A lysine projecting from a helix marks this site on the target, small ribosomal subunit protein uS10, and beside it runs the exposed edge of a β-strand. The binder is a nanobody, and both chains are numbered sequentially, not by an antibody scheme. All structures and outcomes here are computed, and none has been tested in the laboratory.

Target: MSGYKDTGKPAPEAQTIHRIRITLTSRNVKSLEKVCFDLVKGAKEKSLKVKGPVRMPTKTLRITTRKTPCGEVRIHKRVIDLHSPSEVVKDITSVSLEPGVEAEVTVADS

Starting nanobody: QVQLVESGGGLVQVGGSLRLSCVVSGSDFSKADIGWYRQAPGKRREMVADIYSNGTRVYAGSVKGRFTISRDNAKKTSYLQMNNVKPEDTGVYYCRLEYGGAYWGQGTQVTVSS

Backbone model:
């Protein structure tokens, strides 16, 4: 019998539930809303308790050049909160992102 | 055979900055998730940051806003930029690769001094 496989993903205890905050940002509000919808749908399909998406204050970046009038770039932000094992969140977030949407996940100590 | 080599650890003053690197060989790095964990003496190893193959970044709440994880698929390398470090950031930092299984580096010591 050959040696041990190096597939030793610890089988994490599925009972470790974390407070998870997913922060999504994009310059394209339509793409952002689509990603938010897909994430909430995926979370509900896995029977997770989900809050959001919550619209956060928009960051406005002012761009001024000597060749053009002052311009603005709006960065739209949404927050989704849920309670989940980290592996379940990974499954949800790994398939839902579109180009131009940035996701950041924060895992609270609990 | 997959190998992970951390570097960049050392002594850093409170409020200072340090950049850790993890070079990976023997895997399809671009399709893997890679992350950083730390272990202080007498404590369990804990997740610090993770970056998925799709670019999603995951942070522990204790380091959000201070640490930044990144990856360079061409160099098969992950970086952890540690800013505004605190004494509680002291510990051994390990990189971890997830691709069909979990692989760990040997660790690099980070010590935050006042």
């Amino acid at each position: 019998m050959s040696g041990y496989k190096d597939t030793g993903k610890p089988a994490p205890e599925a009972q470790t539930i974390h407070r998870i905050r997913i922060t999504l940002t994009s310059r394209n509000v339509k793409s952002l809303e689509k990603v938010c919808f897909d994430l909430v749908k995926g979370a509900k399909e896995k029977s997770l308790k989900v809050k959001g998406p919550v619209r956060m204050p928009t960051k406005t970046l002012r761009i001024t050049t000597r060749k053009t009038p002052c311009g603005e770039v709006r960065i739209h932000k949404r927050v989704i909160d849920l309670h989940s094992p980290s592996e379940v969140v990974k499954d949800i977030t790994s398939v839902s992102l579109e180009p131009g949407v940035e996701a950041e996940v924060t895992v609270a100590d609990s | 055979q997959v190998q992970l080599v951390e570097s960049g650890g050392g002594l850093v003053q409170v409020g200072g900055s340090l950049r850790l690197s993890c070079v990976v060989s023997g895997s399809d790095f671009s399709k893997a998730d890679i992350g950083w964990y730390r272990q202080a003496p007498g404590k369990r190893r804990e997740m610090v940051a993770d970056i998925y193959s799709n670019g999603t970044r995951v942070y522990a709440g204790s380091v959000k806003g201070r640490f930044t994880i990144s990856r360079d698929n061409a160099k098969k390398t992950s970086y952890l930029q540690m800013n505004n470090v605190k004494p509680e950031d002291t510990g051994v930092y390990y990189c971890r690769l997830e691709y069909g299984g979990a692989y760990w580096g040997q660790g690099t010591q980070v010590t935050v001094s006042s």

That lysine, target K90, forms a salt bridge with binder D33 and rests against binder Y52. The backbones of binder R57, Y59 and G61 hydrogen-bond along the target strand at A103, V105 and V107. Each candidate makes several swaps in the reference, the best nanobody so far, and is compared with it.

## Candidate 1

What does D33L/Y52G/G100D do?

Prediction: It binds far worse, with no reliable placement on the target. The swaps remove both the acid and the ring that meet target K90, a plausible cause.

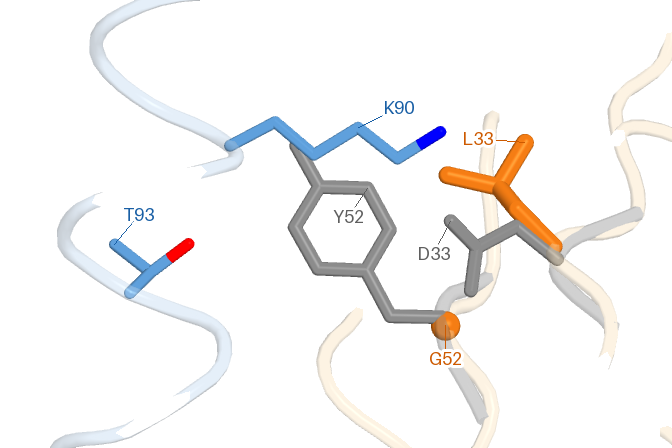
D33L/Y52G overlaid on the reference pose, with old side chains gray, new ones orange, and target K90 and T93 blue. These views use one predicted model apiece and draw its polar contacts as dashes; the text goes by what most predictions agree on, which may be fewer bonds.

## Candidate 2

How does R57V/Y59L/E98Q fare?

Prediction: It is expected to bind much worse. Binder L59 keeps the tyrosine's contacts, but the nanobody shifts, and target A103 loses both its backbone bond to position 57 and its contact with binder T56. Position 98 no longer grazes target K90.

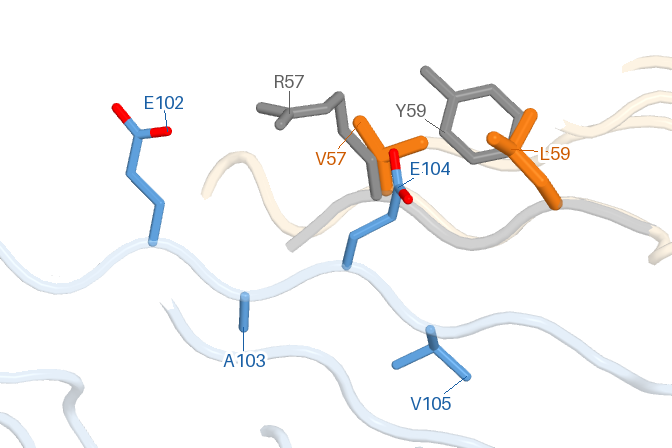
R57V/Y59L beside target E102 through V105.

## Candidate 3

What follows from Y52W/R57A/G100D?

Prediction: This candidate binds worse. The larger ring reaches target V89 as well as K90, and binder D100 brushes target K5. However, the nanobody moves, and hydrogen bonds from its positions 57 and 54 to the target backbone at A103 and T93 disappear, perhaps outweighing the gain.

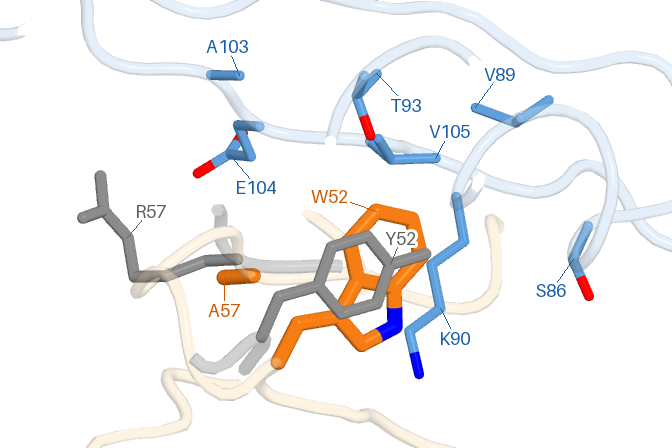
Y52W/R57A near target V89, K90, T93 and A103.

## Candidate 4

What about Y52K/R57L/G101E?

Prediction: Binding is far worse, and no dependable complex emerges. A lysine replacing the ring beside target K90 could repel it, though the other swaps may contribute.

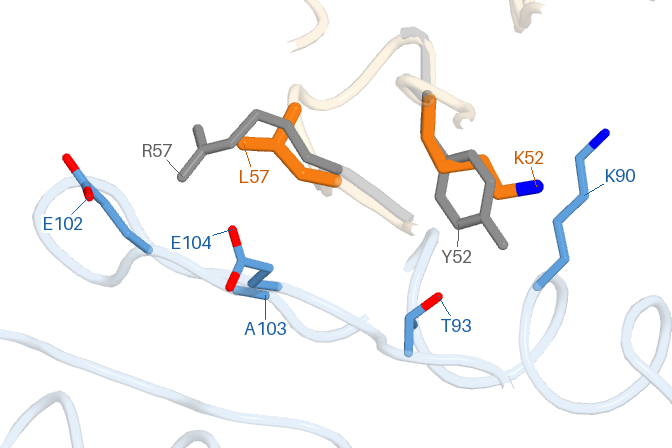
Y52K/R57L superimposed on the reference pose near target K90, T93 and A103.

## Candidate 5

Where does Y52T/N54V/Y59L lead?

Prediction: It binds about as well as the reference, which stays. Binder T52 still touches target K90, L59 keeps the strand pairing, and V54 trades hydrogen bonds for packing against target S94. In a shifted pose, K90 gains a salt bridge to binder D50 and contact with binder V58, possibly offsetting the lost ring at 52.

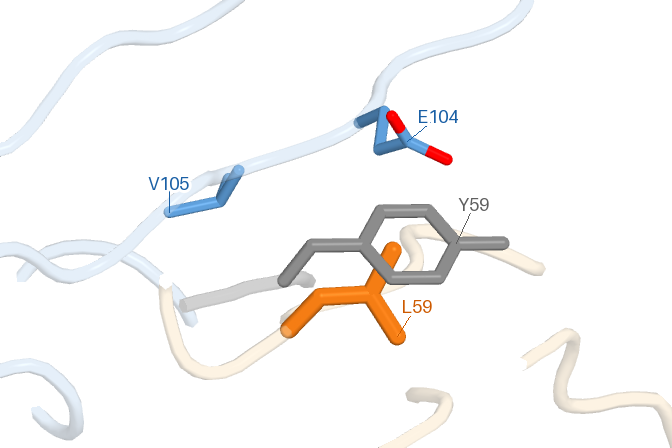
Y59L beside target E104 and V105.

## Candidate 6

How does Y52G/R57Y/G100R compare?

Prediction: It binds far worse. Glycine leaves no side chain at 52 to meet target K90, but without a trustworthy pose the cause remains uncertain.

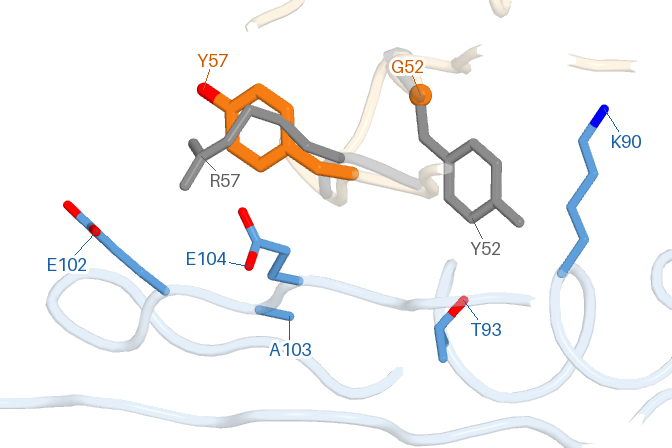
Y52G/R57Y laid over the reference pose near target K90, T93 and E104.

## Candidate 7

What happens with Y52V/Y59S/G101A?

Prediction: Much worse binding, with no settled arrangement. The rings lying against target K90 and E104 both go. Candidate 5 tolerates losing both, so the particular replacements or their companion swaps probably matter.

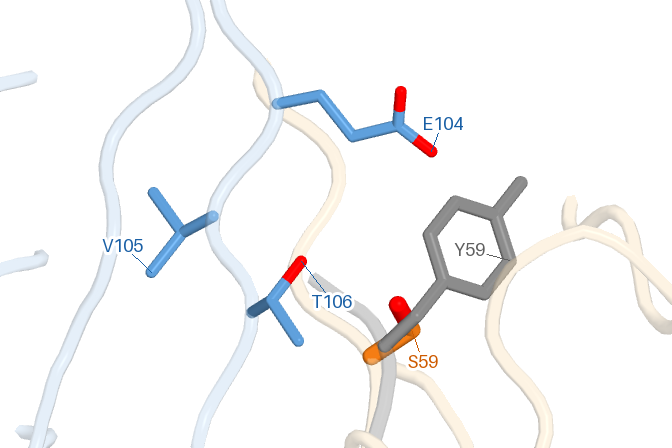
Y59S near target E104, V105 and T106.

## Candidate 8

And Y52L/Y59E/G100T?

Prediction: This one binds far worse and cannot be placed with confidence. Glutamate at 59 would put a negative charge where tyrosine lies against target E104, suggesting repulsion.

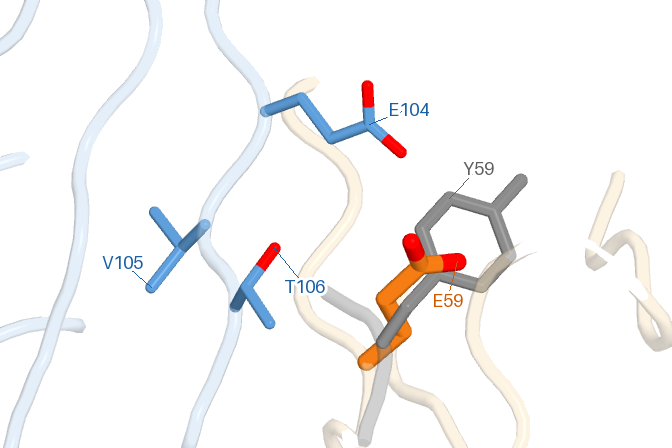
Y59E near target E104, V105 and T106.

## Candidate 9

What comes of D33P/Y52W/T56I?

Prediction: It binds better and becomes the reference, carrying all three swaps forward. Binder W52 adds target V89 and V105 to its contact with K90. Where threonine touches only target A103, binder I56 also reaches T93, L97 and V105.

Covering this largely nonpolar surface between helix and strand may outweigh losing the salt bridge from binder D33 and the backbone bond from binder R57 to target A103. No single swap can take the credit.

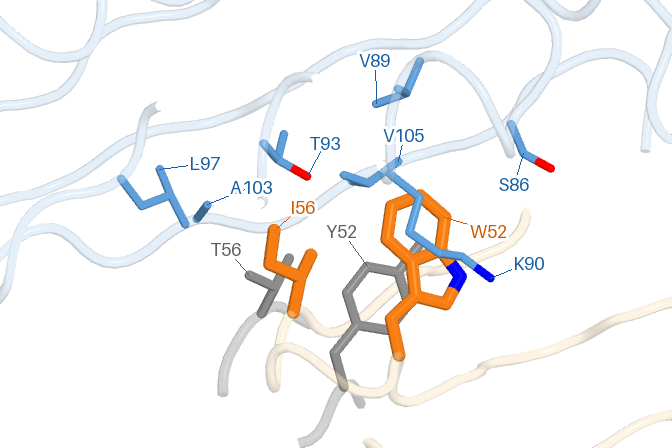
Y52W/T56I among target V89, K90, T93, L97, A103 and V105.

## Candidate 10

What is the effect of R57P/V58P/A102L?

Prediction: It binds far worse than the new reference, with no credible pose. Binder R57 pairs its backbone with target V105, and V58 leans on the same residue. Proline lacks an amide hydrogen and restricts the backbone, so two in succession probably disrupt the pairing.

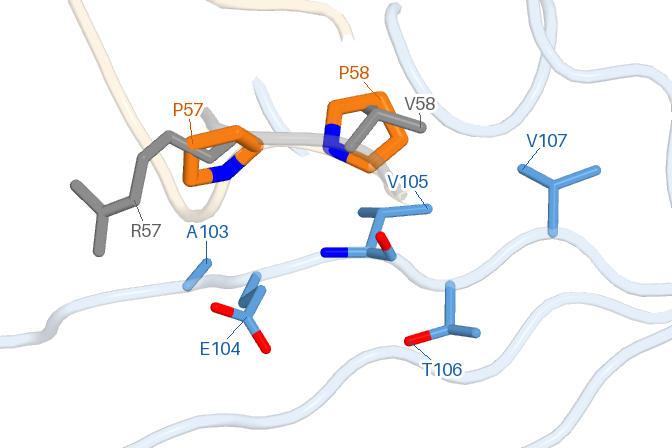
R57P/V58P overlaid on the reference pose along target A103 through V107.

## Candidate 11

How does I56F/R57K/A102L perform?

Prediction: Binding is much worse. Binder F56 touches the same target residues as isoleucine, K57 keeps the bond to target V105, and position 102 grazes target K5 instead of D6. The nanobody shifts, but the contacts do not explain so large a loss.

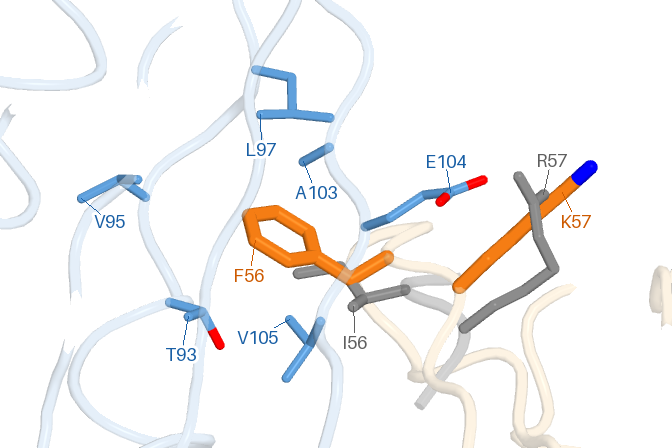
I56F/R57K near target T93, L97, A103 and V105.

## Candidate 12

What does Y59F/A102V/Y103L bring?

Prediction: Binding is essentially unchanged, and the reference stays. Binder F59 retains the contact with target E104 and the strand bonds, suggesting that the tyrosine hydroxyl is dispensable. The two CDR3 positions have little or no contact before or after.

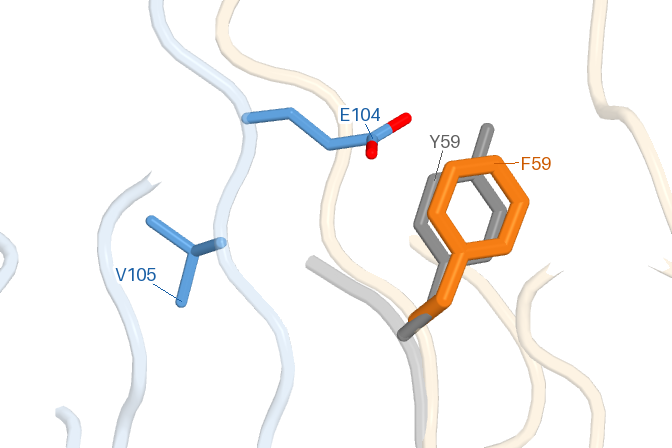
Y59F beside target E104 and V105.

## Candidate 13

What results from W52I/Y59R/Y103W?

Prediction: It binds worse. Binder I52 touches target K90 and T93 but loses V89 and V105, and binder I56 also loses V105. Binder R59 forms a salt bridge with target E104 while binder K64 loses its own. The reduced nonpolar packing may outweigh new contacts, including binder D50 with target K90 and binder W103 with target K5.

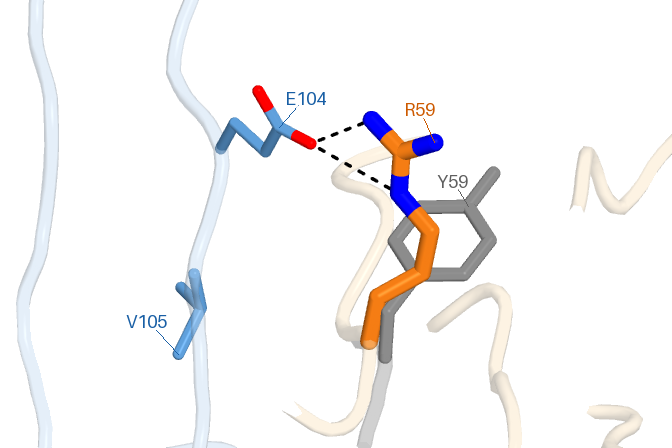
Y59R beside target E104 and V105.

## Candidate 14

How does I34V/I56V/V58I turn out?

Prediction: Far worse binding. Binder V56 keeps target L97 and A103 but loses T93 and V105, while I58 still meets V105 and position 34 makes no lasting contact. The nanobody moves, and its N54 loses a hydrogen bond to target T93. These losses together may be responsible.

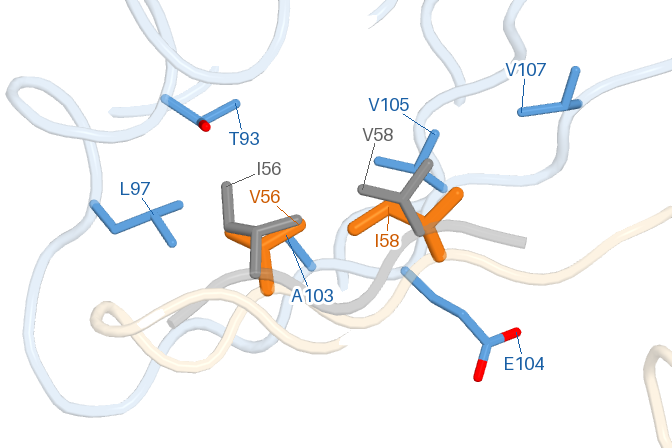
I56V/V58I near target T93, L97, A103 and V105.

## Candidate 15

What about R96F/A102Y/Y103D?

Prediction: This candidate binds worse. Of these CDR3 positions, only 102 even grazes the target, at D6, and that touch vanishes as the pose changes. The contacts offer little explanation.

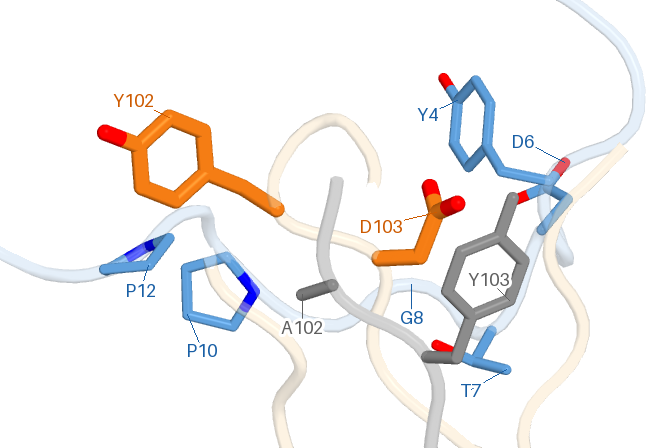
A102Y/Y103D near target Y4, D6 and P10.

## Candidate 16

Where does N54K/I56A/A102D lead?

Prediction: It binds better and becomes the reference. Binder K54 exchanges asparagine's hydrogen bond to target T93 for one to the S94 backbone, and its long side chain lies against S94 and L97. Binder A56 gives up most of isoleucine's packing, but W52 now reaches target T93 and R57 regains its bond to target A103.

Binder position 102 goes from brushing target D6 to pairing backbones with it, and binder L4 bonds to target S2. These gains may outweigh the thinner packing and binder K64's lost salt bridge, though the swaps' contributions cannot be separated.

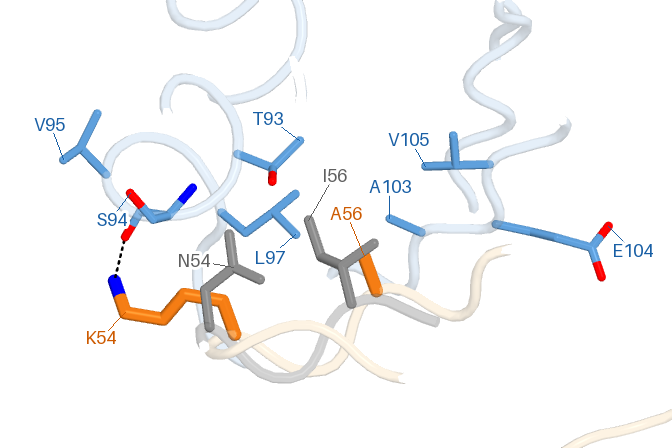
N54K/I56A near target T93, S94, L97 and A103.

## The resulting design

The best design overall is candidate 16: QVQLVESGGGLVQVGGSLRLSCVVSGSDFSKAPIGWYRQAPGKRREMVADIWSKGARVYAGSVKGRFTISRDNAKKTSYLQMNNVKPEDTGVYYCRLEYGGDYWGQGTQVTVSS

It carries D33P/Y52W/N54K/T56A/A102D and is predicted to bind far better than the start, with a confidently modelled interface. Binder E98 now forms the salt bridge with target K90, although the like-charged binder R96 sits close by, and binder R44 pairs with target E13.

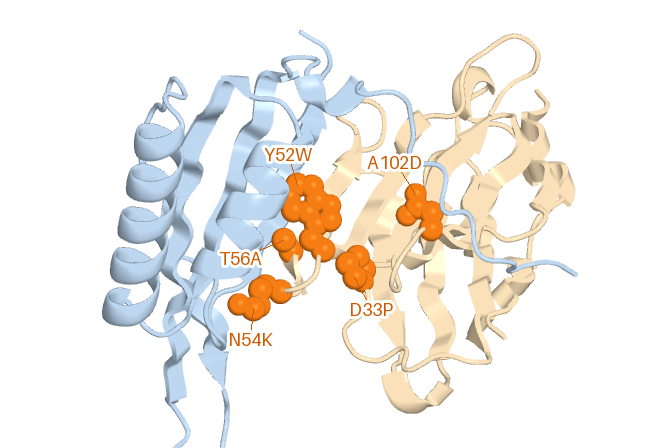
The final complex, with the target pale blue, the binder pale orange and side chains that differ from the start as orange spheres.

## What does this target want from a binder?

The predictions favor backbone pairing from binder positions 57, 59 and 61 to the target strand, with nonpolar M47 and V58 alongside. Tyrosine suits 59, and phenylalanine appears to serve as well. Every candidate replacing R57 is predicted to bind worse, though always with other swaps present.

Toward the helix, the favored combination has tryptophan at 52, spanning target K90 and nearby valines, lysine at 54, and an acidic partner for K90. Position 56 follows no simple size rule: isoleucine and alanine each appear in predicted gains, valine and phenylalanine in large losses. Binder positions 100, 102 and 104 add backbone hydrogen bonds to the target's N-terminal stretch, with no particular side chain shown to be necessary.

The predictions argue against prolines in the pairing strand, glycine or lysine at 52, and serine or a charged residue at 59, although each is seen only in combination with other swaps.